# A nanobody against a SapC family protein

The surface this nanobody covers on its target, a SapC family protein from Sphingomonadaceae, combines a set of strands, one face of a helix and several loops. The binder meets it with its CDR3 loop and parts of its framework. All structures and outcomes here are computed, and none has been tested by experiment.

Target sequence: MAAPVLLNNIDHRDLRVAIGHHARFGDAINQTRVFPSEFEELQREYAILLRRDEGGVLYATILLGLDPDENLFLTGDRWEARYIPATRARGPFSIGHDATGEPMVFVDPEHPRLTAEGFPVFREHGGNAPLLDHVSAMLQRIYEGVQTERAMYDAWAALDLLTPAVLQLDLDEGRRYNVPDCLTIDTARLAALEAGALGDLHAQDYLRPAFWMASSLGNLRHLIDRKLSRDAHG

Starting nanobody: ELQLVESGGGLVQAGGSLTVSCAASGFTFSRYPMHWSRQAPGKERELVATISRGGITKYADTVKGRFTISRDNAKNTLYLQMNSLKPEDTAMYYCARSDSKKTLIYWWGQGTQVTVSG

Predicted starting complex, target first:
């Protein structure tokens, strides 16, 4: 696979990018990483969960499907949601750093979204096209989230607010899905926090995201409904 | 049409000095941070100097103390004064504008070649 390269108006003057969502663009995934900077939007439509990577580091994810390569939000070329997670909305672009450590936008030159039938990245007479403005906003959410997520998740863990999420999703006819190795907010422990701990979480803006994560689990029913609806029409 | 046109590159002996300039058009020059970047053959592009709308400057460690970035908003022109030049400074030098409201997305000029011999 080719490494991402610095996005620039000289080499990429005529670059065009497809804006739809589809398996051919890599969107047929059953989960994706998400960040605290987007929890407010995500909690309205997605179940937000924590996991630990191989090194024990906490990260957040949302469930998009129950089977491998399944995204229950995809219909045709559309992602059927009000908010699309930044890791998908950024398309072929990422943040890298130059030789001095300054953040810059990079592009994957072999990304399937790069197509002559797509939308321009740069305006004909100079400047960023609207597509690039949107992508830049999504990359900003990722950049900010990466910088804050560890401190927030560690603060929750230090207060014993994390508990295993027992995700047994009963569909129909005795079908059951288990989603292993997930953590969520223990709402009883959150409710029992003493005033000093609550104040500390609030001052750092770590309190609202905990409630958003806990509340987001109600969206699992909607994921089940999408699965049943797809099976009935498929 | 948004344009950045560099000039003033050339051949210079090690230890010498050179100023490159960048004429800007097609946008309100004074409203944007401006930058100089360079790229030597086979190397990654390197941001070497930055000047904010208000004149605040930053430099890469490799050029600090030797290079000076400046801007003349009345002439829509960006400058890079390069002193005590070394062969390692040989590169194509690019003028760039960034968007003051978003992540660092740059618009680059075509570049001017600086070659330091000796």
């Amino acid at each position: 696979m080719a490494a991402p390269v610095l996005l620039n108006n000289i080499d990429h003057r005529d670059l065009r990018v497809a804006i739809g969502h589809h398996a051919r663009f890599g969107d047929a995934i059953n989960q994706t990483r998400v960040f605290p900077s987007e929890f407010e939007e995500l909690q309205r439509e997605y179940a937000i969960l924590l996991r630990r990577d191989e090194g024990g580091v906490l990260y957040a994810t949302i469930l998009l499907g129950l089977d491998p390569d399944e995204n229950l939000f995809l219909t045709g070329d559309r992602w059927e949601a009000r908010y699309i997670p930044a890791t998908r909305a950024r398309g072929p672009f990422s943040i890298g750093h130059d030789a001095t450590g300054e953040p810059m936008v990079f592009v994957d030159p072999e990304h399937p979204r790069l197509t002559a039938e797509g939308f321009p990245v740069f305006r004909e007479h100079g400047g960023n096209a609207p597509l690039l403005d949107h992508v830049s906003a999504m990359l900003q959410r990722i950049y900010e989230g990466v910088q804050t997520e560890r401190a927030m998740y560690d603060a929750w863990a230090a207060l014993d607010l994390l508990t295993p999420a027992v995700l047994q999703l009963d569909l129909d006819e005795g079908r059951r899905y288990n989603v292993p190795d997930c953590l969520t907010i223990d709402t009883a422990r959150l409710a029992a926090l003493e005033a000093g701990a609550l104040g500390d979480l609030h001052a750092q803006d770590y309190l609202r995201p905990a409630f958003w994560m806990a509340s987001s689990l109600g969206n699992l029913r909607h994921l089940i409904d999408r699965k049943l609806s797809r099976d009935a029409h498929g | 049409e948004l344009q950045l046109v560099e000039s003033g590159g050339g051949l210079v002996q090690a230890g010498g000095s050179l100023t490159v300039s960048c004429a800007a058009s097609g946008f309100t020059f004074s409203r944007y941070p401006m930058h100089w970047s360079r790229q030597a053959p086979g190397k990654e592009r390197e941001l070497v100097a930055t000047i904010s709308r208000g004149g605040i400057t930053k430099y890469a460690d490799t050029v600090k103390g030797r290079f000076t970035i400046s801007r003349d908003n009345a002439k829509n022109t960006l400058y890079l004064q390069m002193n005590s030049l070394k062969p390692e400074d040989t590169a194509m030098y690019y003028c760039a504008r960034s968007d003051s409201k978003k992540t660092l997305i740059y618009w680059w000029g075509q570049g001017t070649q600086v070659t330091v011999s000796g």

Numbering runs sequentially along each chain, rather than by an antibody scheme. Each variant is built on the baseline, the best design so far.

## CDR3 along the helix and loops

How does D99Y compare with the baseline, given that binder Asp99 sits near the like-charged target Asp133? Its predicted affinity falls far short. The model cannot place the variant reliably. Removing a repulsion sounds helpful, but a bulky ring may not fit here.

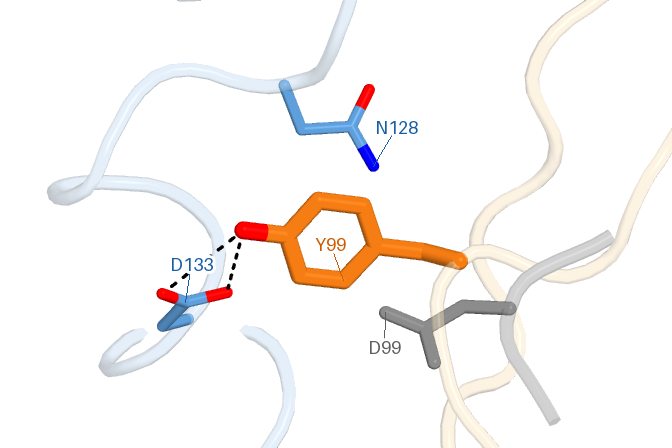
D99Y near target Asn128 and Asp133, with the old side chain in gray, the new one in orange and target residues in blue. Throughout, dashed lines are the polar contacts of just the one model drawn; the discussion ignores those that don't recur across predictions.

Do K101F, L104G and W107Y together improve or spoil binding? Binder Lys101 has no stable partner, Leu104 rests on target Pro103, and Trp107 lies against target Asn9, Phe122, Gly126 and Gly127. The trio is predicted to spoil it badly. No dependable complex emerges. Shrinking two contacting side chains is a plausible cause, though no single substitution can be blamed.

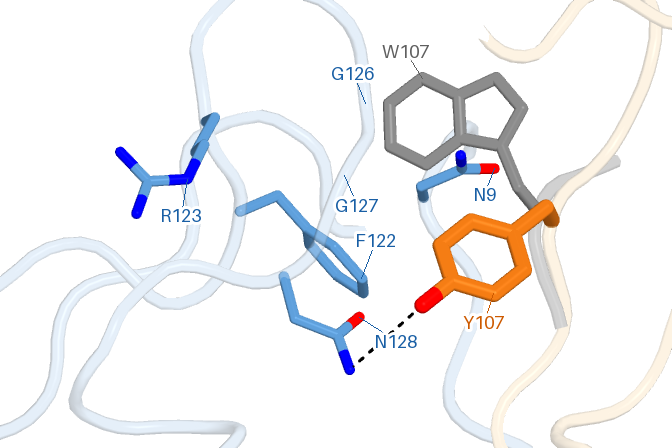
W107Y among target Asn9, Phe122, Gly126 and Gly127.

What do K101E, K102L and T103V do to recognition? Beside the unengaged Lys101, binder Lys102 grazes target Asp133 and Ser136, while binder Thr103 brushes target Ser136 and Gln140. Predicted recognition suffers greatly. The binder's placement becomes uncertain, perhaps because trading two positive charges for a negative one suits this acidic neighbourhood poorly.

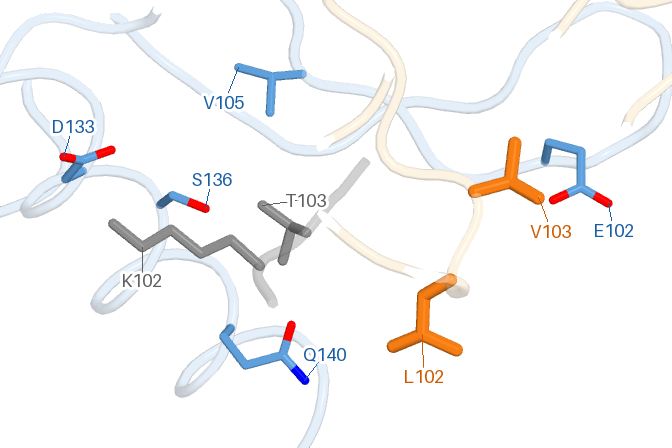
T103V and K102L, laid onto the earlier design's pose, near target Asp133, Ser136 and Gln140.

Could W107H alone tighten the hold where the tryptophan meets target Asn9, Phe122 and the two glycines? No, the modelled hold is far looser. No convincing pose remains. Histidine is smaller and more polar, and probably cannot span these loops as the broad indole ring does.

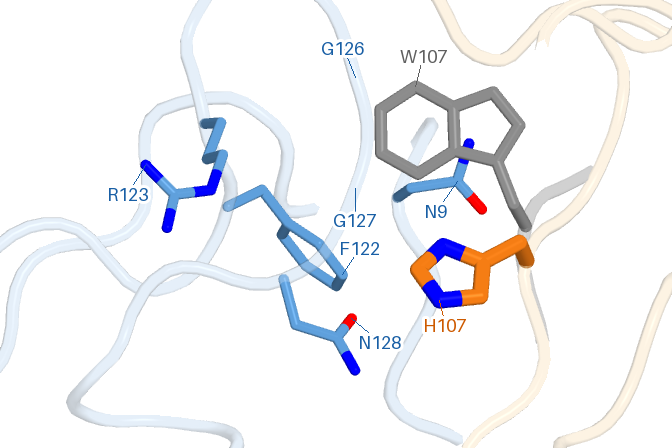
W107H beside target Asn9, Phe122, Gly126 and Gly127.

## Between strand and helix

How does K102F measure up, replacing a lysine that only skims target Asp133 and Ser136? It falls short of the baseline in predicted affinity. The phenylalanine does settle against target Ile95, Ser136, Leu139 and Gln140, so the contacts alone do not explain the loss. The positive charge may matter more than the added packing.

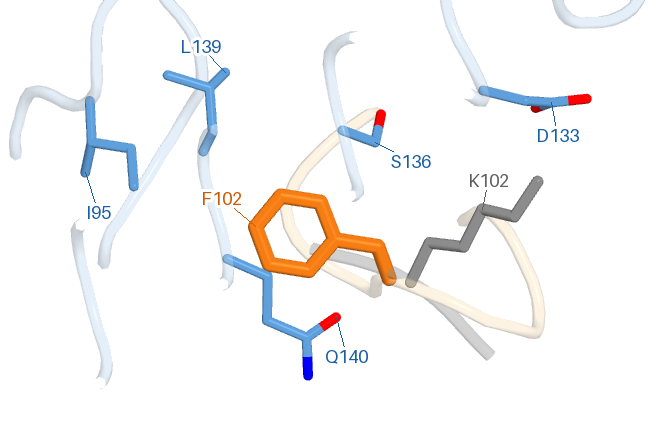
K102F with target Ile95, Ser136, Leu139 and Gln140.

Does I105L help or harm binding, where the isoleucine sits against target Val105, Leu132 and Ser136? It is predicted to help, and joins the baseline. Leucine keeps the same partners, while binder Gln110 replaces Tyr94 against target Ile10. Moving the side chain's branch outward may give a better fit to this largely nonpolar patch.

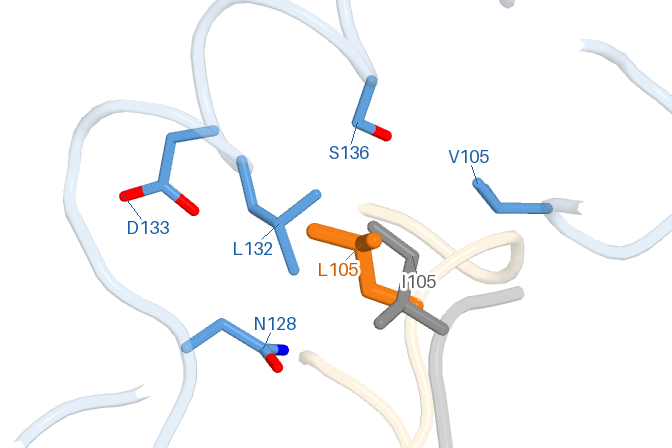
I105L against target Val105, Leu132 and Ser136.

How do D99T, T103P and Y106M affect recognition? In this baseline, binder Asp99 and Thr103 make no lasting contact, and Tyr106 leans on target Met104. Computed recognition improves, and all three are carried forward.

The new proline nestles between target strand residues Ile95, Pro103, Met104 and Val105 and helix residues Leu139, Gln140 and Tyr143. Binder Thr99 grazes the helix, and Met106 stays on target Met104. Binder Lys102 gains a salt bridge to target Glu102 and Lys101 reaches target Gln140, although framework contacts with target Ala99 disappear. Proline may both fill the groove and stiffen CDR3, but its contribution cannot be separated from the others.

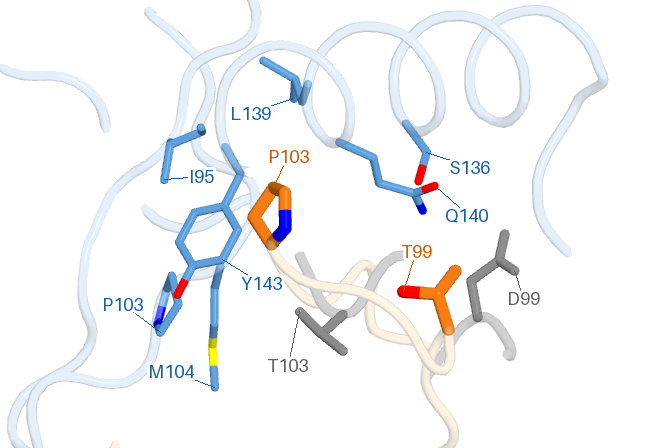
T103P and D99T, with the old binder laid onto the new pose, near target Ile95, Pro103, Leu139 and Tyr143.

Could K102R give a firmer grip than the lysine, which pairs with target Glu102 and lies along target Pro103 and Tyr143? No, the predicted grip stays similar, so lysine remains. Arginine makes the same contacts, suggesting that either long, positive side chain serves.

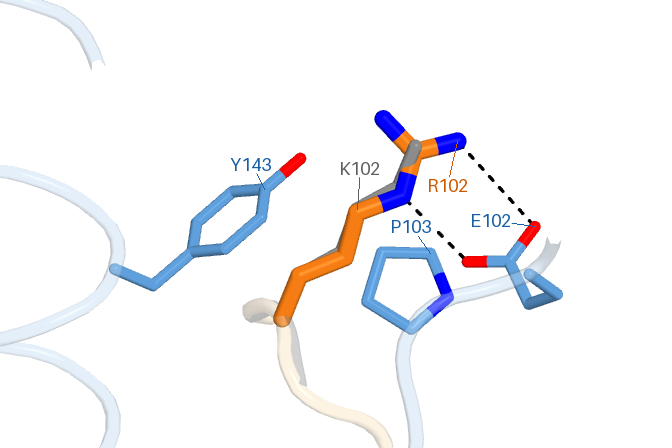
K102R beside target Glu102, Pro103 and Tyr143.

Where does a variant with P103Y, L104G and W107Y rank? Binder Pro103 occupies the groove, Trp107 spans the loops, and Leu104 touches target Glu102 while forming backbone hydrogen bonds with target Pro103 and Val105. Its predicted affinity is far below the baseline's. With no trustworthy pose, the cause is open: tyrosine could crowd the groove, glycine could loosen the backbone pairing, and the tryptophan is gone again.

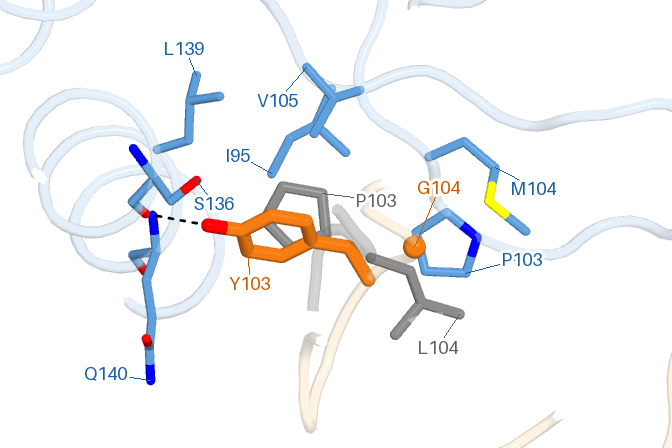
P103Y and L104G near target Ile95, Pro103, Met104 and Val105.

## Around the base of CDR3

Does M106I improve or spoil binding where the methionine rests on target Met104? The prediction is that it spoils it. Isoleucine reaches the same partner, so the contacts offer little explanation. Its branch close to the backbone may be harder to accommodate.

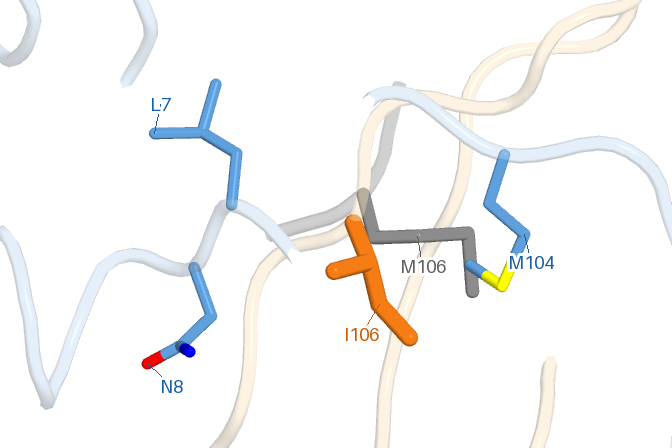
M106I with target Leu7, Asn8 and Met104.

What is the effect of R97Y, at an arginine that just reaches target Asn128? Modelled recognition improves, and Tyr97 enters the baseline. The tyrosine only brushes target Gly127 and Asn128, too little to account clearly for the gain. It might instead support the shape of CDR3.

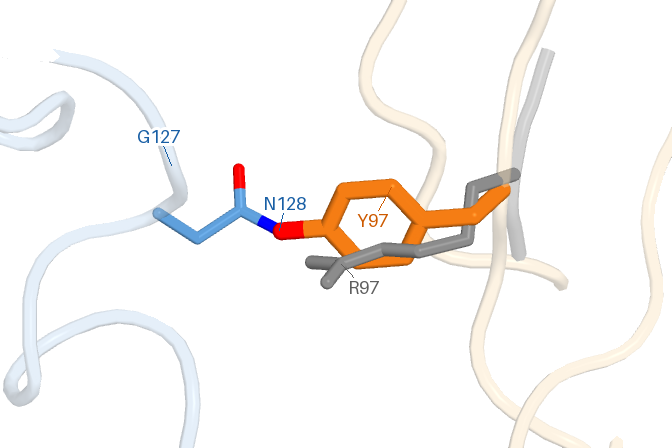
R97Y near target Gly127 and Asn128.

Could Y97E, M106N and W107S tighten the hold? Binder Tyr97 skims target Gly127 and Asn128, Met106 now lightly touches target Met104 and Asn128, and Trp107 retains its loop contacts. No, the expected hold is much looser. The model finds no reliable arrangement. Three polar replacements probably strip away useful packing, consistent with the earlier tryptophan substitutions.

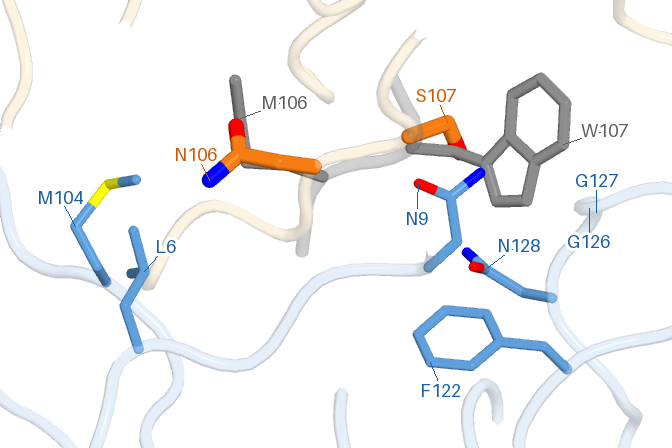
W107S and M106N among target Asn9, Met104, Phe122 and Asn128.

## Along the strand edge

How does L104H compare, at the leucine that touches target Glu102 and pairs with the strand's backbone? Its computed affinity falls well short of the baseline. Histidine keeps the pairing and adds a hydrogen bond to target Glu102, but binder Glu1 and Leu2 lose their contacts with target His125, including a backbone hydrogen bond. A local gain may come at the price of shifting the whole binder.

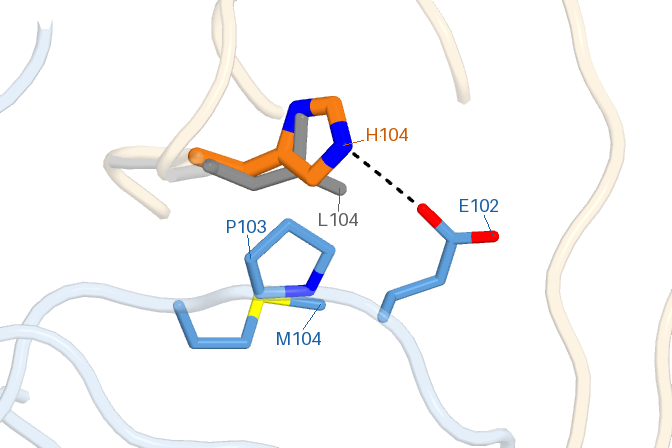
L104H beside target Glu102, Pro103 and Met104.

Do K102P, P103T and L105I strengthen or weaken binding? Binder Lys102 supplies a salt bridge, Pro103 fills the groove, and Leu105 meets target Val105, Asn128 and Leu132. They are predicted to weaken it severely. The salt bridge vanishes, threonine retains only target Met104, and isoleucine loses target Val105. Binder Leu2 also lets go of target His125. These losses probably add up.

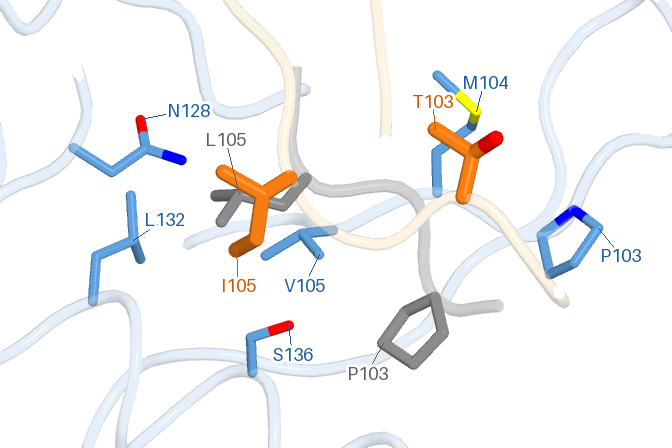
P103T and L105I, with the old binder laid onto the new pose, near target Met104, Val105, Asn128 and Leu132.

## The whole interface

The best design carries R97Y, D99T, T103P, I105L and Y106M. Its predicted binding is far better than the starting nanobody's, and its interface is modelled with confidence.

Final sequence: ELQLVESGGGLVQAGGSLTVSCAASGFTFSRYPMHWSRQAPGKERELVATISRGGITKYADTVKGRFTISRDNAKNTLYLQMNSLKPEDTAMYYCAYSTSKKPLLMWWGQGTQVTVSG

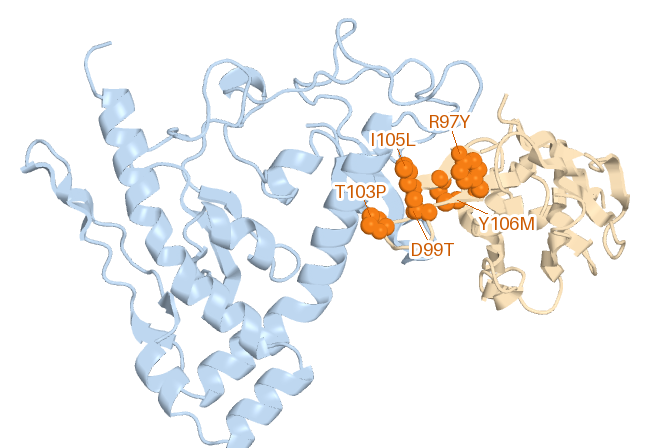
The final complex, with the target in pale blue, the binder in pale orange and side chains that differ from the start as orange spheres.

The predictions favor a largely nonpolar CDR3 stretch. On the binder, that means proline at 103 between strand and helix, leucine at 104 along the strand edge, leucine over isoleucine at 105, methionine over isoleucine at 106, and tryptophan at 107 across the loops. Position 102 suits lysine or arginine facing target Glu102, and 97 prefers tyrosine to arginine. The gain from Thr99, Pro103 and Met106 belongs to them as a group.

The predictions also favor keeping the binder's N-terminus against target His125. They argue against shrinking binder Trp107, or placing tyrosine at 99, phenylalanine at 102 or histidine at 104, even where the newcomer adds contacts of its own.